# Nanobody mutations at a predicted interface with a Rickettsia AsnC/Lrp protein

The target was the transcription regulator AsnC/Lrp ligand binding domain-containing protein from Rickettsia.

Target sequence: MKKKENEQIYKTAFQGLSYIVIRFKKIDFDIILPFIKKFINLDKSCVHIYTDSFLVNIAIMIPELREKVIPFLKKTKSPYLKEIQALNH

Starting nanobody, numbered sequentially: QVQLQESGGGLVQAGGSLRLSCAASGSISGIFLMGWYRQAPGKQREFVAISLGDTKQYAGSVKGRFTISRDNAKNTVYLQMNSLEPEDTAVYYCNVMKDATRYWGQGTQVTVSA

Predicted structure:
Amino acid sequence: MKKKENEQIYKTAFQGLSYIVIRFKKIDFDIILPFIKKFINLDKSCVHIYTDSFLVNIAIMIPELREKVIPFLKKTKSPYLKEIQALNH
Amino acid sequence: QVQLQESGGGLVQAGGSLRLSCAASGSISGIFLMGWYRQAPGKQREFVAISLGDTKQYAGSVKGRFTISRDNAKNTVYLQMNSLEPEDTAVYYCNVMKDATRYWGQGTQVTVSA
Repeated sequence: MKKKENEQIYKTAFQGLSYIVIRFKKIDFDIILPFIKKFINLDKSCVHIYTDSFLVNIAIMIPELREKVIPFLKKTKSPYLKEIQALNH
Repeated sequence: QVQLQESGGGLVQAGGSLRLSCAASGSISGIFLMGWYRQAPGKQREFVAISLGDTKQYAGSVKGRFTISRDNAKNTVYLQMNSLEPEDTAVYYCNVMKDATRYWGQGTQVTVSA
């Protein structure tokens, strides 16, 4: 399986999870946490970016999870960290 | 892959209103983050408002005065700016996040005179 096909699989998975978060405004953060930790530690290119985008969507859609997400956005050096910190909570 | 076109900027007196539009085109499908940022002279670009799904979030400095709205059929986001103040003077940028990538427009100037 080529590098491009692996990247598409990760992209599709995180897109699907993001749609669930956006549609239902819910996710079991404790269940997804091992996957977040695994993918944050992979190659910094594509997988890191998709993991960051998913975490940003959680922080926007589910305010009660925002504080749990922020440490991971710091680890990814997310370009959205300031926006998420600036939200009124 | 995504092109953004802002419009609606201009010169307005304090207390006035403007409505900004941003149309997204190109490889766009599904639900994606759209928002407005601004950059005043000599300052860093700052968050103004974002829309994702049916959720809207605002910077504290514009709450109650600015309203983001979205037409998903047209992939267009709007920023209604009321009760404008000289401090709102800035270049306003549209932003889209799709497929973990940020896209920026070229910006539209908003100038609020005293």

Each reported effect rests on a computed model of the interface, and neither structures nor outcomes were measured.

## 1. Leu33→Ile + Leu52→Val + Arg102→Gln

Together, these mutations lowered the binder's predicted affinity. Leu33 in CDR1 had packed against target Ile60, and Leu52 in CDR2 against target Ile22, Asn57, Ile60 and Met61. Arg102 in CDR3 had hydrogen-bonded to target Tyr80 and the Pro79 backbone and formed a salt bridge with Glu83. The variant could not be placed reliably, but valine's shorter reach and glutamine's lack of charge were plausible costs.

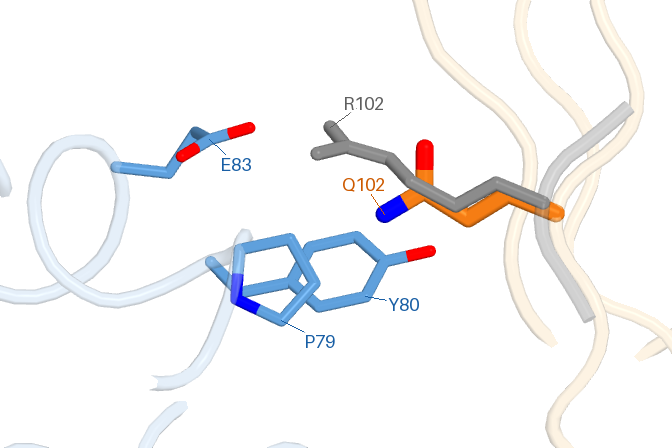
Arg102→Gln is overlaid on the earlier pose, with the old side chain gray, the new one orange and target Pro79, Tyr80 and Glu83 blue. Only one of the repeated predictions is pictured each time, with dashes for its possible hydrogen bonds; the discussion ignores those that don't recur across predictions.

## 2. Asn95→Ile + Arg102→Val

With Asn95→Ile + Arg102→Val, the modelled interaction was undermined. Asn95 in CDR3 had only grazed target Tyr80, whereas Arg102 had made several polar contacts that valine could not reproduce. Their loss may have mattered, although no dependable pose emerged.

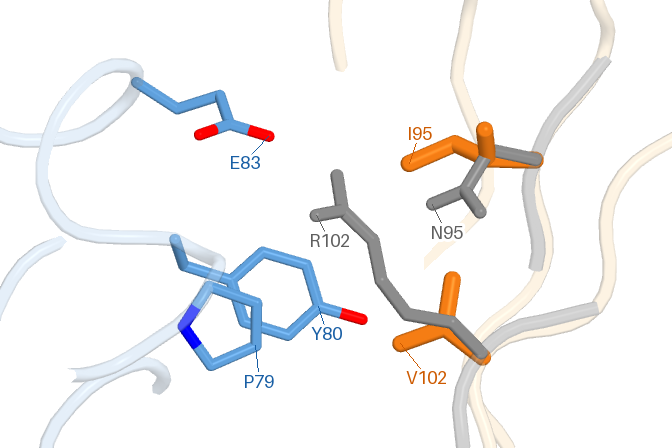
Arg102→Val + Asn95→Ile is overlaid on the earlier pose near target Pro79, Tyr80 and Glu83.

## 3. Ile31→Gln + Leu33→Val + Gly53→Ile

For this variant, predicted affinity fell relative to the starting design, and the binding mode was uncertain. Ile31 in CDR1 had rested on target Tyr19 and Ile22, while Gly53 in CDR2 lay at the edge of that same Ile22. Polar glutamine and the smaller Val33 may have weakened hydrophobic packing, or replacing glycine may have strained CDR2.

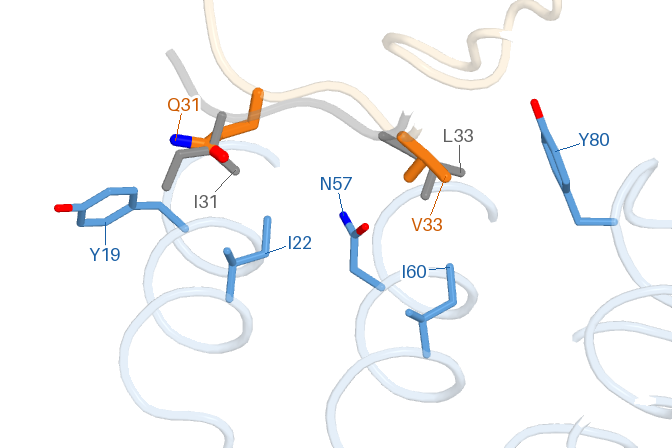
Ile31→Gln + Leu33→Val is shown with target Tyr19, Ile22, Asn57, Ile60 and Tyr80.

## 4. Asp54→Asn + Met97→Ile + Ala100→Gly

The computed effect of these mutations was reduced target engagement. Asp54 in CDR2 had formed a salt bridge with target Lys25. In CDR3, Met97 had packed on target Ser53 and Tyr80, and Ala100 on target Ile49 and Tyr50. Without a trustworthy pose, the lost charge, the branching at 97 and the missing methyl group all remained possible causes.

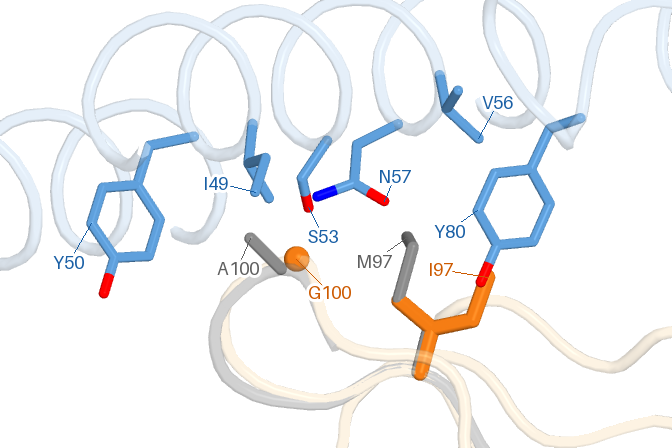
Met97→Ile + Ala100→Gly is overlaid on the earlier pose near target Ile49, Tyr50, Ser53 and Tyr80.

## 5. Gln57→Val + Arg102→Val

This pair lowered predicted affinity and left the binder's position unresolved. Gln57 in CDR2 had lain against target Leu87, which a shorter valine might not reach. The polar contacts of Arg102 were again forfeited, though never in isolation.

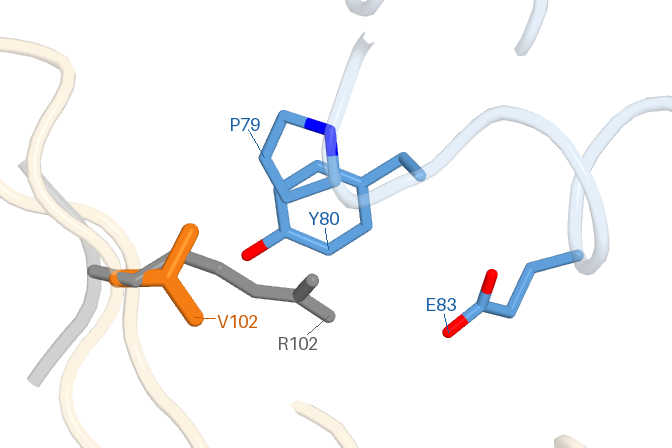
Arg102→Val is shown with target Pro79, Tyr80 and Glu83.

## 6. Ser29→Arg + Ala100→Pro + Arg102→Ser

These mutations weakened the predicted interaction, again without a credible pose. Ser29 in CDR1 had made no stable target contact. Proline could have distorted CDR3 where Ala100 met target Ile49 and Tyr50, and Ser102 could not form a salt bridge. The starting sequence remained the best design so far.

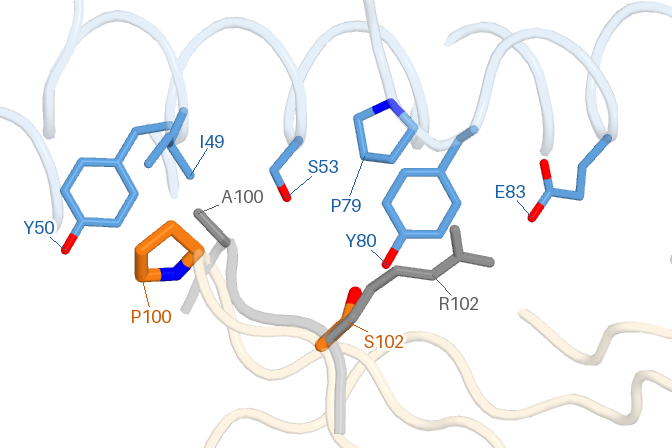
Ala100→Pro + Arg102→Ser is overlaid on the earlier pose near target Ile49, Tyr50, Tyr80 and Glu83.

## 7. Ile31→His + Asn95→Trp + Met97→Asn

For this triple variant, predicted affinity rose. His31 kept the contact with target Tyr19 but not Ile22. Trp95 packed on target Tyr80, which asparagine had scarcely reached, and Asn97 gave up target Ser53 while both packing on Tyr80 and hydrogen-bonding to it. Fuller engagement of this tyrosine's ring and hydroxyl may have explained the gain. All three mutations were carried forward.

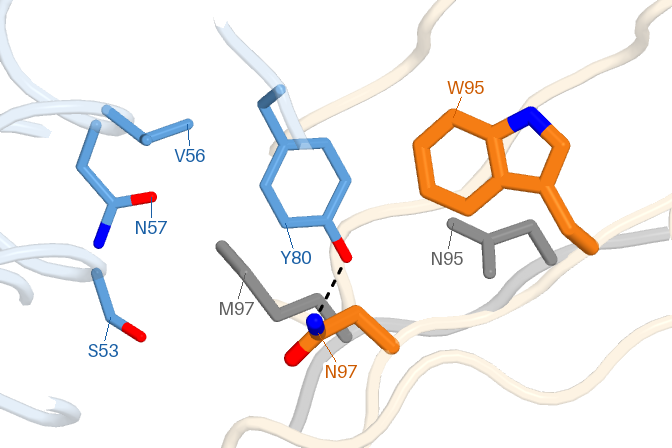
Met97→Asn + Asn95→Trp is shown with target Ser53, Val56, Asn57 and Tyr80.

## 8. Gln57→Arg + Asn97→Arg

The predicted effect of this pair was a large improvement over the best design so far. Arg57 stayed against target Leu87 and added a hydrogen bond to the target Ile60 backbone, despite lying near the like-charged target Arg66. Arg97 lost the hydrogen bond to target Tyr80 but packed on both Ser53 and Tyr80 and hydrogen-bonded to target Asn57. Its long stem and polar tip seemed to combine the packing of methionine with the bonding ability of asparagine. Both arginines were retained.

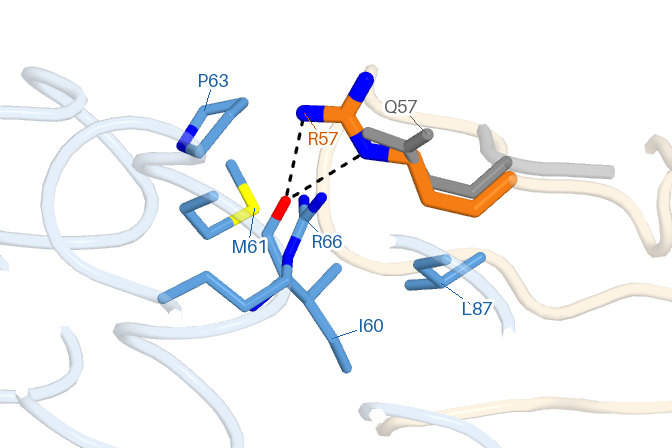
Gln57→Arg is shown with target Ile60, Met61, Pro63, Arg66 and Leu87.

## 9. Asp54→Pro + Arg97→Lys + Asp99→Asn

These mutations sharply lowered predicted affinity and gave no reliable pose. Proline removed the charge that had paired with target Lys25 and may have bent CDR2. Lys97 kept a positive charge but lacked arginine's broad hydrogen-bonding head. Asp99 in CDR3 had bonded to target Tyr50 through the backbone, so the consequence of its replacement was less clear.

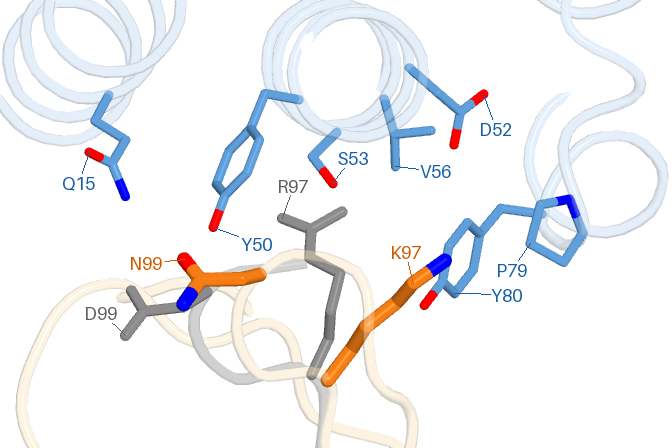
Arg97→Lys + Asp99→Asn is overlaid on the earlier pose near target Gln15, Tyr50, Ser53 and Tyr80.

## 10. Leu33→Tyr + Tyr58→Phe + Asp99→His

With these mutations, the modelled interaction was severely undermined. Leu33 had by now packed on target Ile60 and Tyr80; tyrosine exchanged Tyr80 for Met61 and a hydrogen bond to Asn57. His99 traded target Tyr50 for Gln15 and Ser53. In CDR2, Tyr58 had brushed target Leu87, while Phe58 made a backbone hydrogen bond with target Asn88.

Further contacts appeared at target Pro63, Ala86 and Asn88, but binder Ile50 and Leu52 both lost target Ile60, and Leu52 also lost Asn57. The bulkier Tyr33 may have displaced central packing for which peripheral contacts could not compensate.

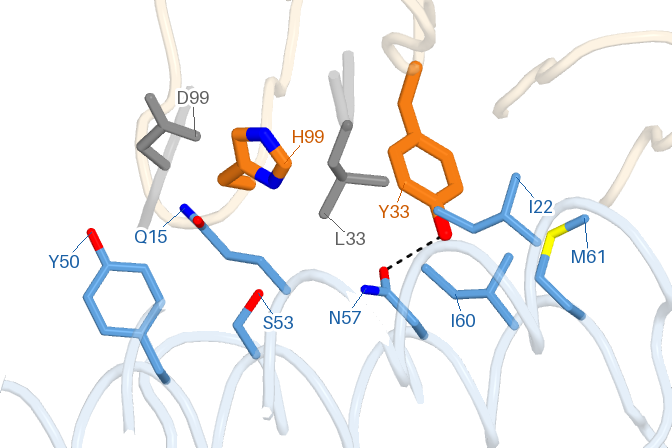
Leu33→Tyr + Asp99→His is shown with target Gln15, Tyr50, Ser53, Asn57, Ile60 and Met61.

## 11. Arg57→Gln + Arg97→Met

For this variant, predicted affinity fell steeply, and no convincing pose remained. Both positions had reverted to their starting residues, removing the arginines that had hydrogen-bonded to target Asn57 and the Ile60 backbone. This supported the value of the pair without separating their contributions.

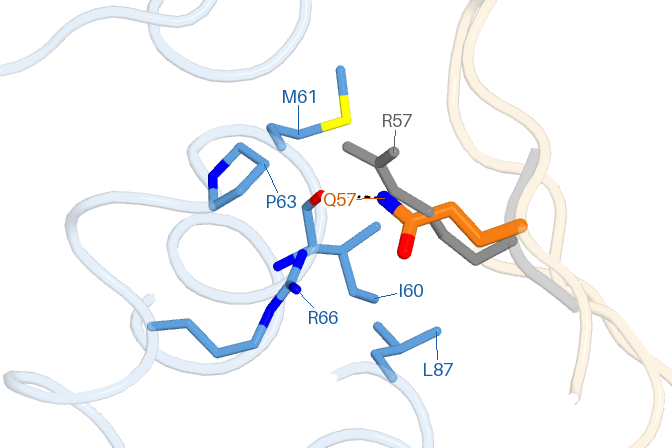
Arg57→Gln is shown with target Ile60, Met61, Pro63, Arg66 and Leu87.

## 12. Leu33→Arg + Thr55→Val + Arg97→Met

The computed effect here was weaker engagement than in the best design so far. Arg33 left target Tyr80, packed on Val56 and Ile60, and hydrogen-bonded to Ser53 and Asn57, the two residues that Met97 no longer contacted. Val55 in CDR2 kept threonine's packing on target Met61. Binder Lys63 gained target Asn88, but Trp95 lost Tyr80. An arginine at 33 thus seemed an incomplete substitute for one at 97, perhaps because Tyr80 was less well covered.

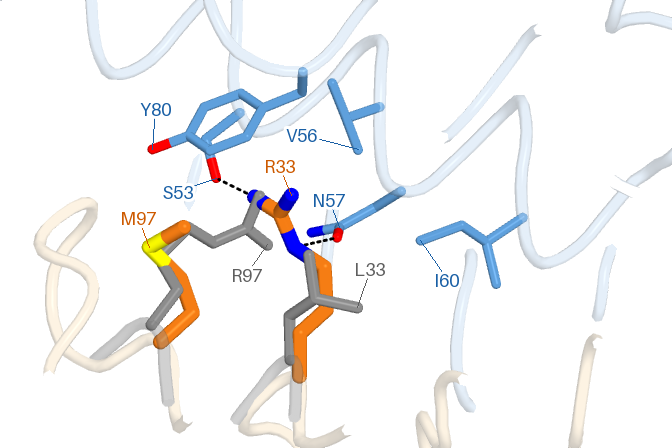
Leu33→Arg + Arg97→Met is shown with target Ser53, Val56, Asn57, Ile60 and Tyr80.

## 13. His31→Leu + Arg57→Gln

This pair left predicted affinity essentially unchanged and was not adopted. Leu31 packed on target Tyr19 and Ile22, as His31 did in the best design so far. Gln57 kept target Leu87, losing both the backbone hydrogen bond and the unfavorable proximity to target Arg66, effects that may have cancelled. Unless Leu31 masked a loss, Arg97 was probably the main contributor in step 8.

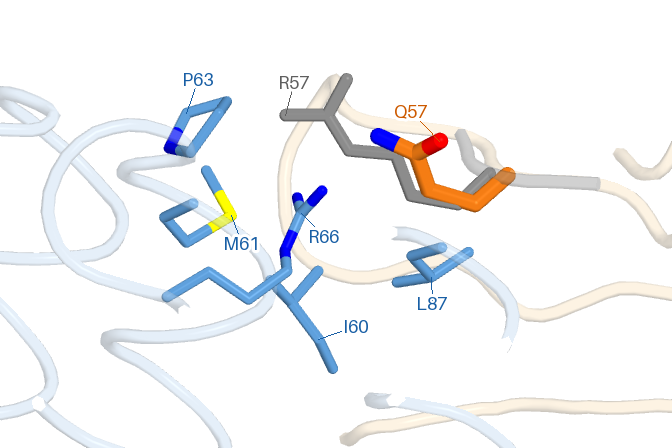
Arg57→Gln is shown beside target Ile60, Met61, Pro63, Arg66 and Leu87.

## 14. His31→Met + Ile50→Thr + Trp95→Lys

These mutations greatly weakened the modelled interaction, leaving the pose in doubt. Methionine seemed compatible with target Tyr19 and Ile22, given that leucine had fitted there. Likelier costs were the polar Thr50 in CDR2, where isoleucine had packed on target Ile60, and the added charge of Lys95, where tryptophan had met target Tyr80.

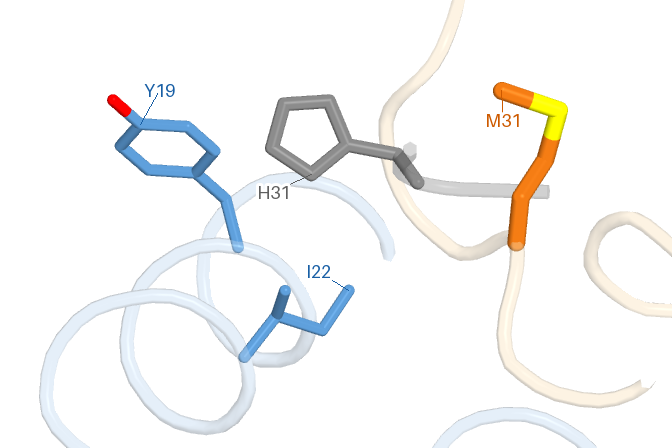
His31→Met is shown with target Tyr19 and Ile22.

## 15. Leu33→Ile + Ile50→Leu + Arg97→Tyr

For this variant, predicted affinity dropped markedly. Ile33 and Leu50 both still packed on target Ile60, but position 33 lost target Tyr80. Tyr97 packed on Tyr80 and hydrogen-bonded to target Ser53, yet missed Asn57. These modest changes did not fully explain so large a decline, though they suggested that side-chain shape mattered as well as hydrophobicity.

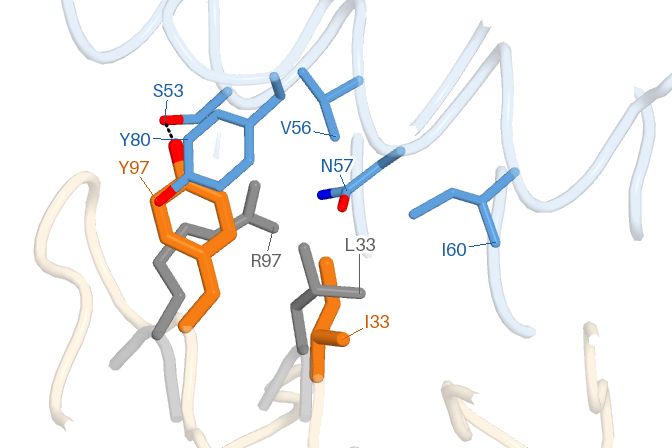
Arg97→Tyr + Leu33→Ile is shown with target Ser53, Val56, Asn57, Ile60 and Tyr80.

## 16. Arg97→Asn + Arg102→Ile

The predicted effect of this pair was much poorer engagement, with no dependable pose. Asparagine had been part of the gain in step 7, but was probably too short to span target Ser53, Asn57 and Tyr80 as arginine did. Arg102 had by this stage lost its polar contacts and merely packed on Tyr80, so its replacement appeared to put less at risk.

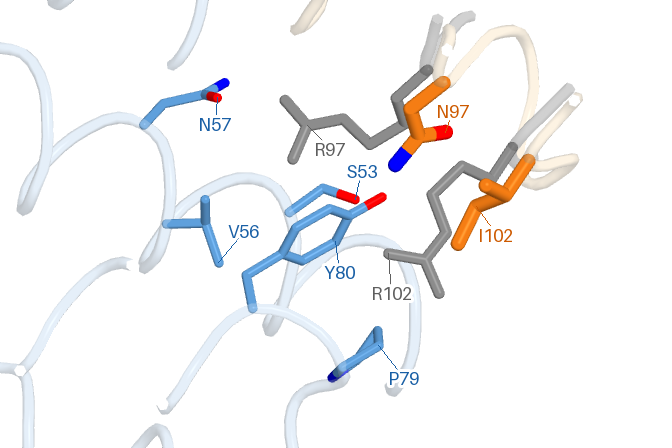
Arg97→Asn + Arg102→Ile is overlaid on the earlier pose near target Ser53, Asn57, Pro79 and Tyr80.

## 17. Trp95→Asn + Thr101→Gln + Arg102→Ile

These mutations raised predicted affinity and were kept. Ile102 packed on target Pro79 as well as Tyr80, a nonpolar surface suited to its branched side chain. Asn95 gave up most of tryptophan's contact with Tyr80, and Gln101 in CDR3 just reached target Ile49, where threonine had made no steady contact. Ile102 was a plausible source of the gain, although it was not isolated. Its presence here also pointed to the removal of Arg97 as the main cost in step 16.

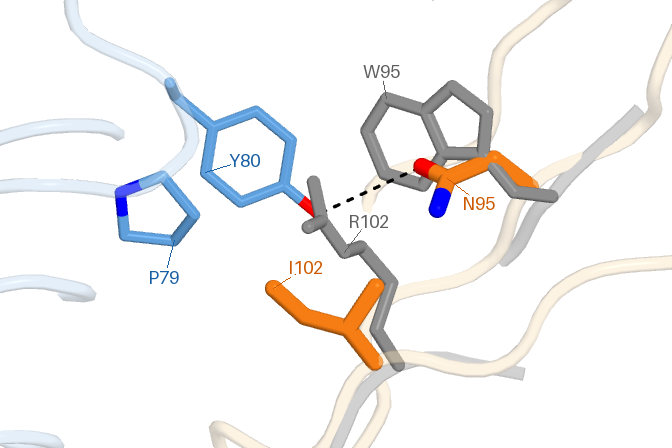
Arg102→Ile + Trp95→Asn is shown with target Pro79 and Tyr80.

## What the predictions favor

The best design overall came from step 17 and carried Ile31→His + Gln57→Arg + Met97→Arg + Thr101→Gln + Arg102→Ile. Its interface was confidently modelled, and its predicted binding far exceeded that of the starting nanobody.

Final sequence: QVQLQESGGGLVQAGGSLRLSCAASGSISGHFLMGWYRQAPGKQREFVAISLGDTKRYAGSVKGRFTISRDNAKNTVYLQMNSLEPEDTAVYYCNVRKDAQIYWGQGTQVTVSA

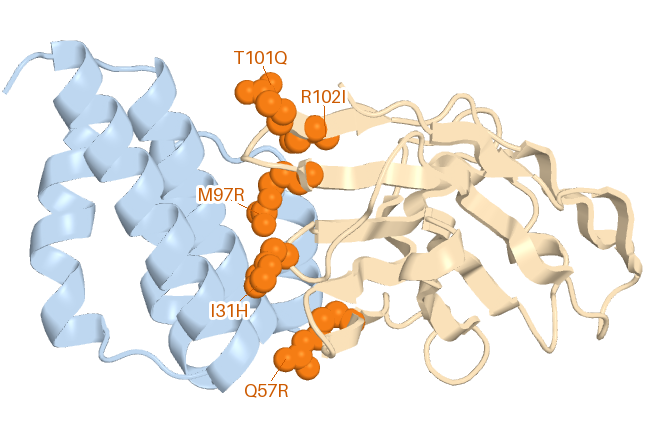
The final complex is shown with the target pale blue, the binder pale orange and side chains that differ from the start as orange spheres.

The predictions most clearly favored arginine at binder position 97, long enough to pack on target Ser53 and Tyr80 while hydrogen-bonding to Asn57 and the Ser53 backbone. They also favored a closely fitted hydrophobic cluster of Leu33, Ile50 and Leu52 around target Ile60. Position 31 accepted histidine or leucine against target Tyr19 and Ile22, and position 57 arginine or glutamine against target Leu87. Isoleucine suited position 102, against target Pro79 and Tyr80, but nonpolar residues there appeared only in poorer variants when Arg97 was absent.

Around this core, the best design kept binder Asp54 paired with target Lys25, Thr55 on Met61, Asp99 bonded to Gln15 and Tyr50, and Ala100 on Ile49 and Tyr50. Framework residues Tyr37, Gln44 and Phe47, never varied, engaged target Lys82, Glu83 and Leu87.

Because mutations were always combined, the warnings remained inferences. The predictions argued against replacing Arg97, changing the size, branching or polarity of the hydrophobic cluster, placing proline at binder positions 54 or 100, and trading central packing for contacts at the rim.